Client: The site on this acyl carrier protein (ACP) from Micromonospora mixes greasy side chains with acidic ones, across helices and loops. How does a nanobody cover the grease while accommodating the polar groups beside it?

The target is: MAEVVTRMAALLARVLEDPALAQEVTADTNLLLDLGIDSLHMITFLLAVEEEFDVEIDFESLDSIHLESVKAFCHFALDGDGR

The starting nanobody is: AVQLQASGGGFVQPGGSLRLSCAASGFTFSESDMGWFRQAPGKEREFVSSIMGLINITNYADSVKGRFTISRDNSKNTVYLQMNSLRAEDTATYYCAKLEGGSTSPDNAYWGQGTQVTVSS

Predicted complex (target, then binder):
Amino acid sequence: MAEVVTRMAALLARVLEDPALAQEVTADTNLLLDLGIDSLHMITFLLAVEEEFDVEIDFESLDSIHLESVKAFCHFALDGDGR
Amino acid sequence: AVQLQASGGGFVQPGGSLRLSCAASGFTFSESDMGWFRQAPGKEREFVSSIMGLINITNYADSVKGRFTISRDNSKNTVYLQMNSLRAEDTATYYCAKLEGGSTSPDNAYWGQGTQVTVSS
């Protein structure tokens, strides 16, 4: 989990063009309320996650509850369907 | 030019429901992130809810989560806010917004005229 959160933070920092996020993002960071991510950046981030972790994310099943924390997002994107 | 017209406000008792609508024009509505903010007298405008344009994701302030539902109808260029279980603290002018830059901040939005919601026994 900690290594995964570190990798997610790095992807968010790159996608949002804010290098400080690599150190500020934690497992509890809310992607919507804390980061204020818009739809274009969200799509870009989701695609980066698919590439980084070699997974397929079901964009139609993604909901705000999966974005309330980085931990919840990791479970949805990496654990939920196994692929 | 961006045009946003919020409507559907009114007077309601605590525990009641209202549905707000916001008709939009002057931009590509289906691709735009839309939101609702509110402002009570003497307070700053605050984020209530948003809905993304390019992906089906909604967002809610903690104070309204579970009671309010945002939705959109791209065929009508309209965003809605269903407000249930209303409380006195929900009393405010509600503003529809076209969001720019993916922020919950009032500084990154185009605003329409507001609609008044008053919750009082």
């Amino acid at each position: 989990m900690a290594e995964v959160v570190t990798r997610m933070a790095a992807l968010l920092a790159r996608v949002l063009e804010d290098p400080a996020l690599a150190q500020e993002v934690t497992a509890d960071t809310n992607l919507l309320l804390d980061l204020g991510i818009d739809s274009l950046h969200m799509i870009t981030f989701l695609l980066a996650v698919e590439e980084e972790f070699d997974v397929e994310i079901d964009f139609e099943s993604l909901d705000s509850i999966h974005l309330e924390s980085v931990k919840a997002f990791c479970h949805f994107a990496l654990d939920g369907d196994g692929r | 030019a961006v045009q946003l017209q919020a409507s559907g406000g009114g007077f309601v008792q605590p525990g009641g429901s209202l549905r707000l609508s916001c008709a939009a024009s002057g931009f590509t509505f289906s691709e735009s992130d839309m939101g609702w903010f509110r402002q009570a007298p003497g307070k700053e405008r605050e984020f209530v809810s948003s809905i993304m344009g390019l992906i089906n994701i909604t967002n809610y302030a903690d104070s309204v989560k579970g009671r309010f539902t945002i939705s959109r109808d791209n065929s009508k260029n309209t965003v809605y806010l269903q407000m249930n279980s209303l409380r006195a603290e929900d009393t405010a002018t509600y503003y529809c917004a076209k969001l720019e830059g993916g922020s919950t901040s009032p500084d990154n939005a185009y605003w329409g005229q507001g609609t008044q919601v008053t919750v009082s026994s």

Consultant: Every structure and binding outcome here is computed rather than measured. Numbering runs sequentially along each chain, with no antibody scheme. Initially, the binder's CDR2 lays M52, L54 and I55 around target S39, and I57 and N59 against target L32. In CDR1, D33 hydrogen-bonds to target S39, despite the like charge of target D38 nearby.

Client: What does I55N do in the binder's CDR2?

Consultant: This mutant ranks worse than the start, which remains the incumbent, our best so far. Isoleucine rests against target S39, M42 and F59, whereas asparagine only grazes M42. The lost packing probably outweighs small gains elsewhere.

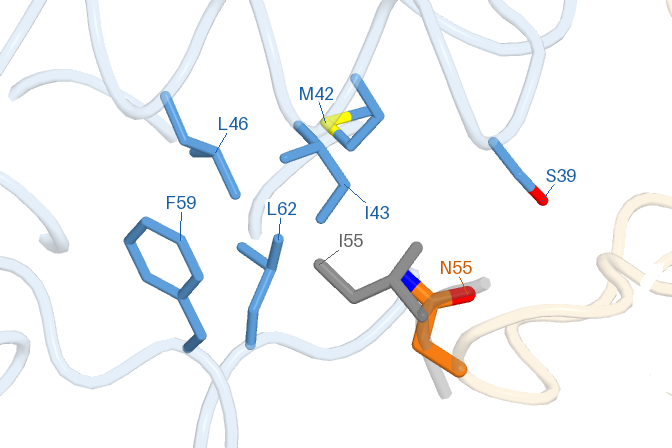
I55N near target S39, M42 and F59, with the old side chain gray, the new one orange and target residues blue. In every panel, a dashed line is a polar contact in that particular model; the discussion ignores those that don't recur across predictions.

Client: And S103I, in CDR3?

Consultant: It scores about level, so the incumbent stays. Serine skims target G36; isoleucine contacts L32, G36 and D38, with a backbone hydrogen bond to G36. Binder F47 and M52 lose contacts, perhaps cancelling the gain.

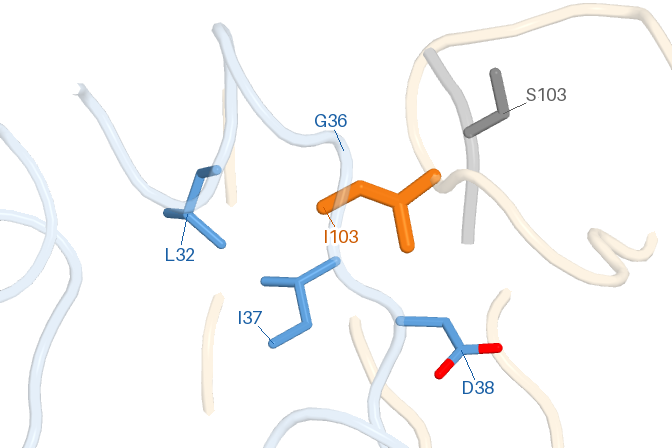
S103I beside target L32, G36 and D38.

Client: How about N59V in CDR2 with G102A in CDR3?

Consultant: The pair ranks better and becomes the incumbent. Valine keeps asparagine's contacts with target L32 and L33, plausibly suiting those leucines better. Alanine settles against target G36, which glycine hardly reached, and binder T104 gains target L33. Neither swap can be credited alone.

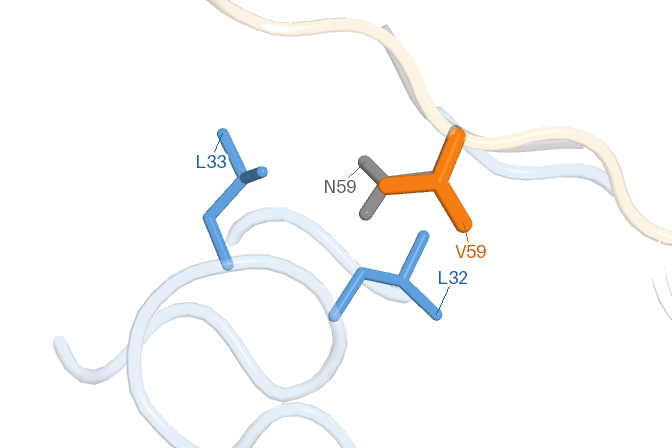
N59V beside target L32 and L33.

Client: What about D33L with the CDR2 swap I57Y?

Consultant: That ranks far worse. No reliable pose emerges, so the new contacts are unknown. Leucine cannot make aspartate's side-chain hydrogen bonds to target S39, and tyrosine may crowd isoleucine's place among target L32, L62 and L67.

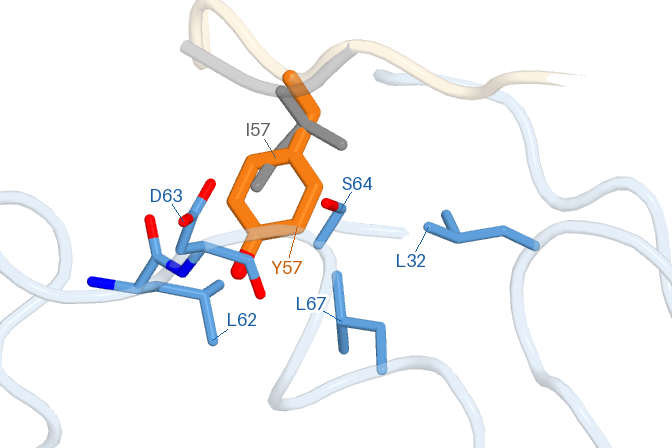
I57Y laid onto the earlier design's pose, near target L32, L62 and L67.

Client: And T104P in CDR3?

Consultant: It scores below the incumbent. Threonine's contact with target L33 disappears, proline finds no lasting partner, and binder A102 loses target G36. Proline's rigid ring may reshape the loop.

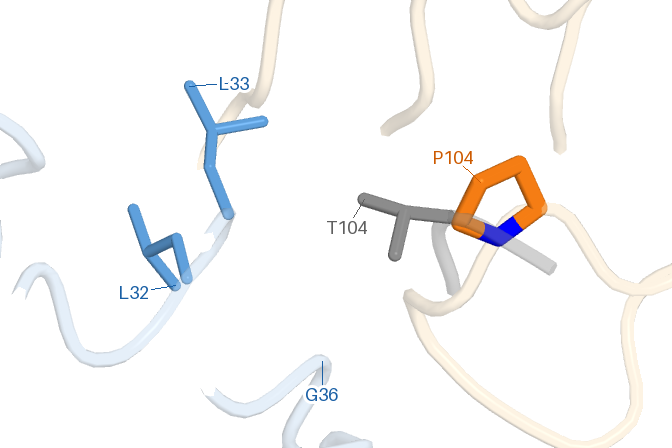
T104P near target L32, L33 and G36.

Client: How do L54D and N56F fare together in CDR2?

Consultant: They rank worse. Leucine lies against target S39, L40 and I43, while aspartate merely brushes S39 and I43. Phenylalanine loses asparagine's faint touch on target L62. A charge probably suits this greasy stretch poorly, though either swap could contribute.

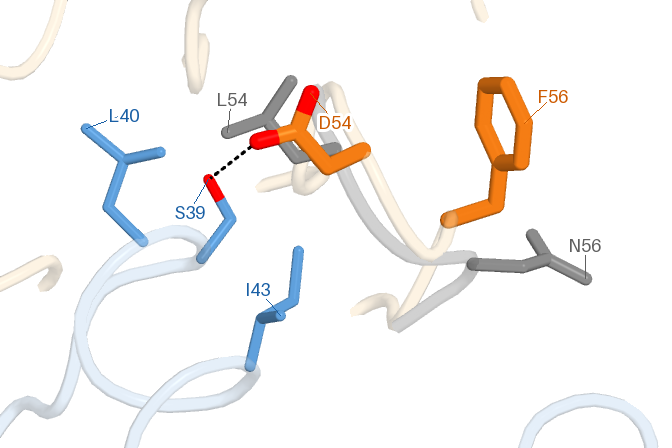
L54D and N56F with target S39, L40 and I43.

Client: Suppose D33L comes with I57V?

Consultant: This mutant scores far below the incumbent, again without a trustworthy pose. Both a larger and a smaller replacement for I57 fare badly alongside D33L, casting suspicion on the loss of aspartate's bonds to target S39 without isolating it.

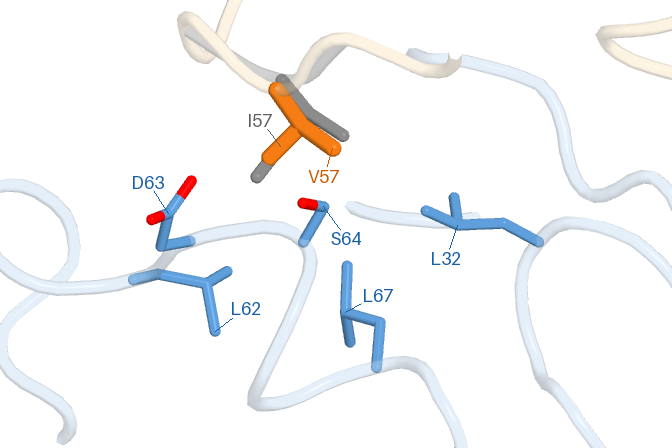
I57V near target L32, L62 and L67.

Client: And D33S with G53Y in CDR2?

Consultant: They rank far worse. Tyrosine gains packing and a backbone hydrogen bond at target S39, which glycine only skimmed, but serine loses aspartate's bonds to that residue. This again suggests D33 matters, although tyrosine may carry its own cost.

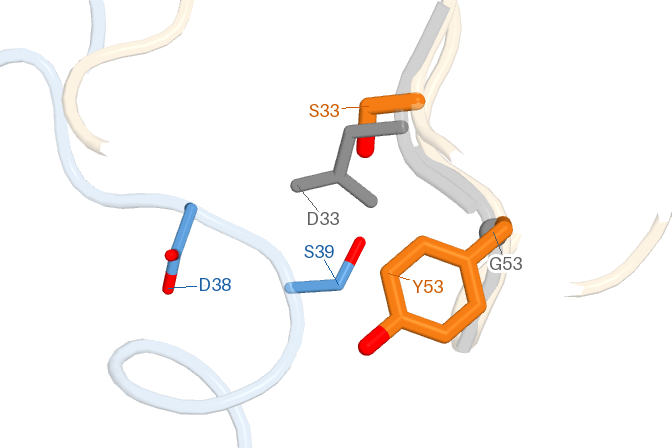
D33S and G53Y beside target D38 and S39.

Client: What does M52W do in CDR2?

Consultant: The ranking hardly moves, and methionine stays. Tryptophan keeps methionine's contacts with target D38 and S39 and adds L32, I37 and M42. However, binder L54 loses target S39 and L40, so the bulk seems to trade one contact for another.

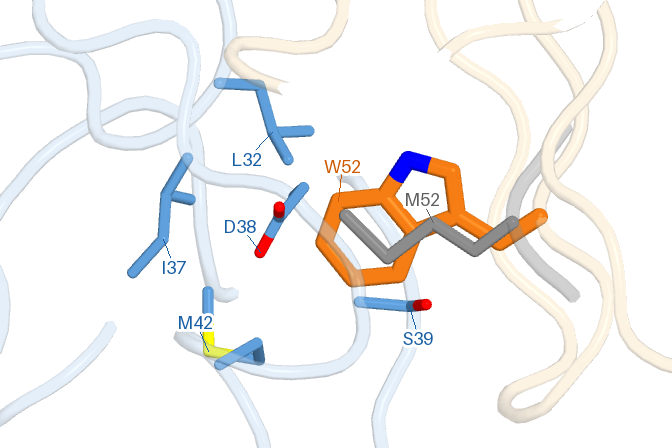
M52W among target L32, I37, D38, S39 and M42.

Client: What about S103I on the present incumbent?

Consultant: Now it ranks better and is carried forward. Serine here already has the backbone hydrogen bond to target G36; isoleucine keeps it and adds packing against G36, I37 and D38. With V59 and A102 present, no contacts are lost elsewhere, which may explain the different outcome.

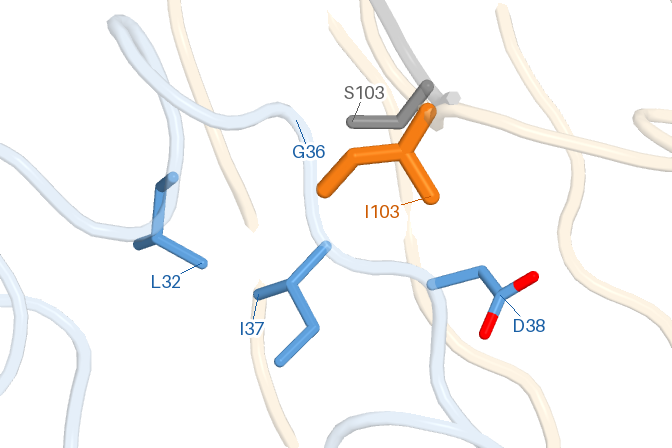
S103I beside target G36, I37 and D38.

Client: And G101F with I103G, both in CDR3?

Consultant: That pair scores far below the incumbent. Glycine retains the backbone bond to target G36 but gives up isoleucine's packing. Phenylalanine only grazes target D38, as its predecessor did, and H41, apparently offering little compensation.

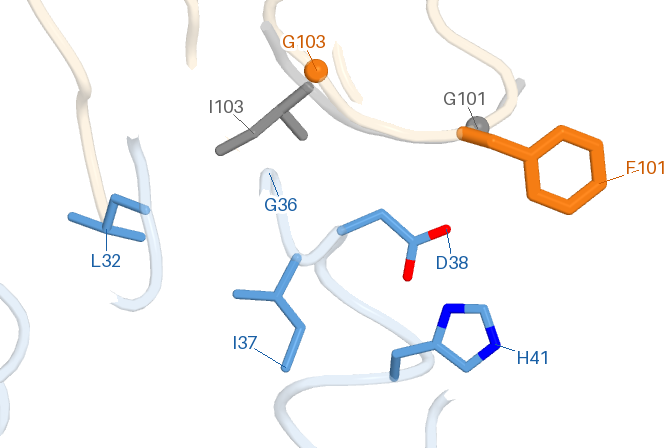
G101F and I103G near target G36, I37, D38 and H41.

Client: How does A102L fare, between those positions?

Consultant: It ranks about the same, so alanine stays. Both side chains lean on target G36, and leucine's extra carbons find no new partner.

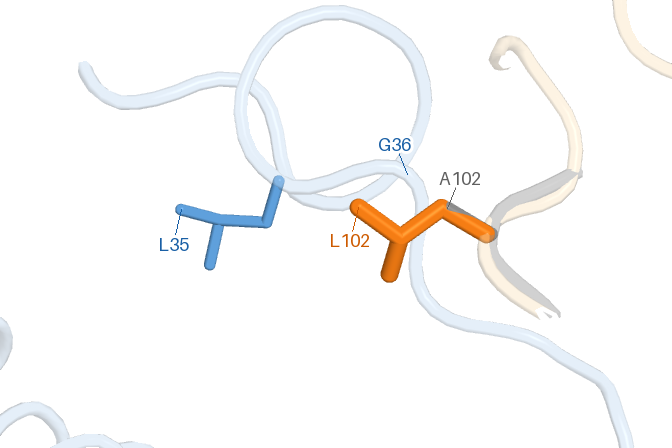
A102L beside target L35 and G36.

Client: What about I55N on the present incumbent?

Consultant: It ranks far better and takes over. Isoleucine here rests only on target M42. Asparagine hydrogen-bonds to the backbone of target F59 and L62 and contacts E60. The backbones of binder G53 and L54 also gain bonds to target S39, and L54 picks up M42, although binder K65 loses its salt bridge to target E68. Since this swap ranked worse earlier, the intervening changes presumably let the loop sit where the amide finds partners.

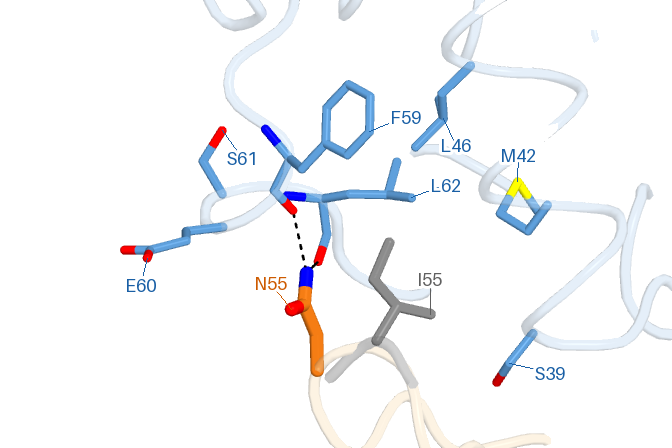
I55N near target M42, F59, E60 and L62.

Client: And L54D with A102F?

Consultant: The mutant ranks far worse and has no dependable pose. Aspartate replaces a leucine covering target S39, M42 and I43, while phenylalanine may be too large for alanine's spot at target G36. Their effects cannot be separated.

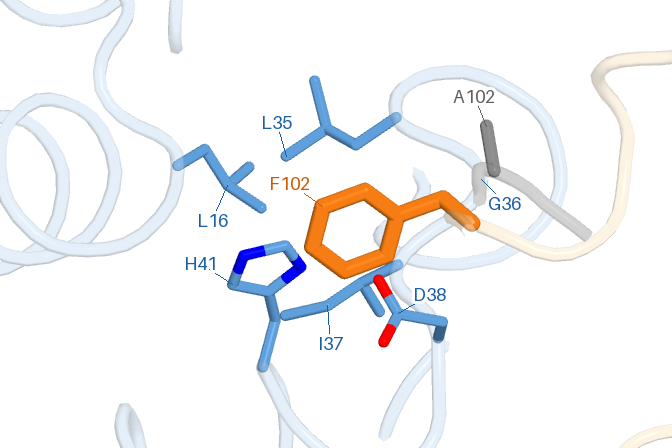
A102F laid onto the earlier design's pose, near target L35, G36 and I37.

Client: What happens with M52E?

Consultant: It scores far below the incumbent. Glutamate touches target D38 and S39 as methionine does, but brings negative charge to D38. Repulsion may shift the loop: binder N55 loses its bonds to the target backbone, and L54 loses target M42.

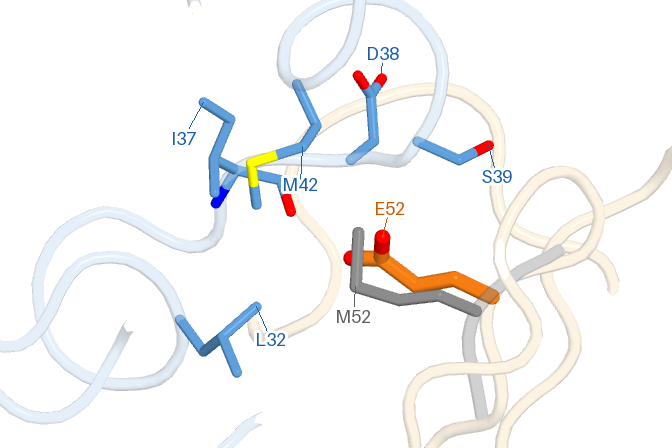
M52E beside target D38, S39 and M42.

Client: And M52S with G53Q?

Consultant: Together they rank far worse. Serine gives up methionine's packing on target D38 and scarcely reaches S39. Glutamine hydrogen-bonds to S39, as glycine's backbone did, but binder L54 loses its hold on target S39 and I43. Either swap could be unsettling the loop.

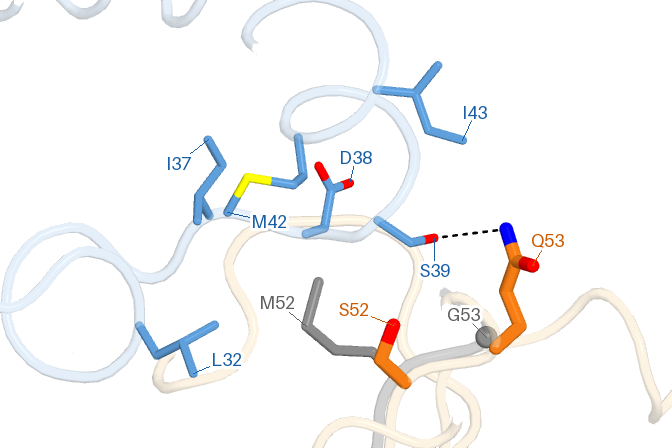
M52S and G53Q near target D38, S39 and I43.

Client: Which design comes out best overall?

Consultant: The one carrying I55N, N59V, G102A and S103I. It ranks far better than the start, and its interface is predicted with confidence.

Its sequence is: AVQLQASGGGFVQPGGSLRLSCAASGFTFSESDMGWFRQAPGKEREFVSSIMGLNNITVYADSVKGRFTISRDNSKNTVYLQMNSLRAEDTATYYCAKLEGAITSPDNAYWGQGTQVTVSS

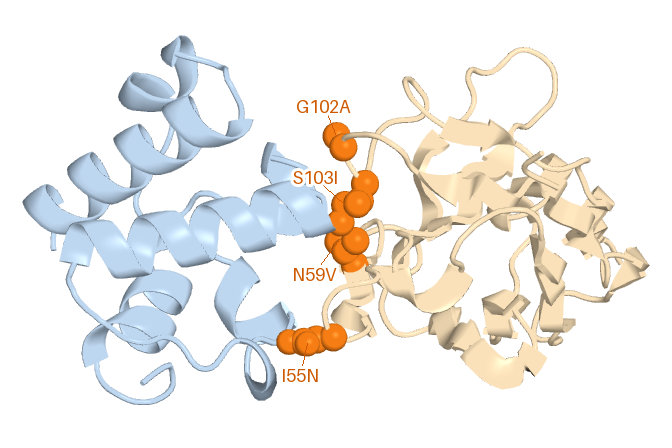
The final complex, with the target pale blue, the binder pale orange and side chains that differ from the start as orange spheres.

Client: So what does this target want from a binder?

Consultant: The predictions favor well-placed hydrogen bonds surrounded by nonpolar packing. Binder D33 and the backbones of G53 and L54 hold target S39. Asparagine at binder position 55 reaches the target backbone at F59 and L62, though it helps only in the design carrying the other retained swaps.

Around these, the favored side chains are hydrophobic: methionine or tryptophan at 52 against target D38 and S39, L54 over target M42 and I43, I57 and V59 on the target's leucines, and I103 along target G36 to D38. Alanine suffices at binder position 102.

The predictions argue against glutamate at binder position 52 and proline at 104. Less certainly, because those swaps come in pairs, they also disfavor replacing D33, putting an acid at 54, enlarging G53, or stripping the bulk from 52 or 103.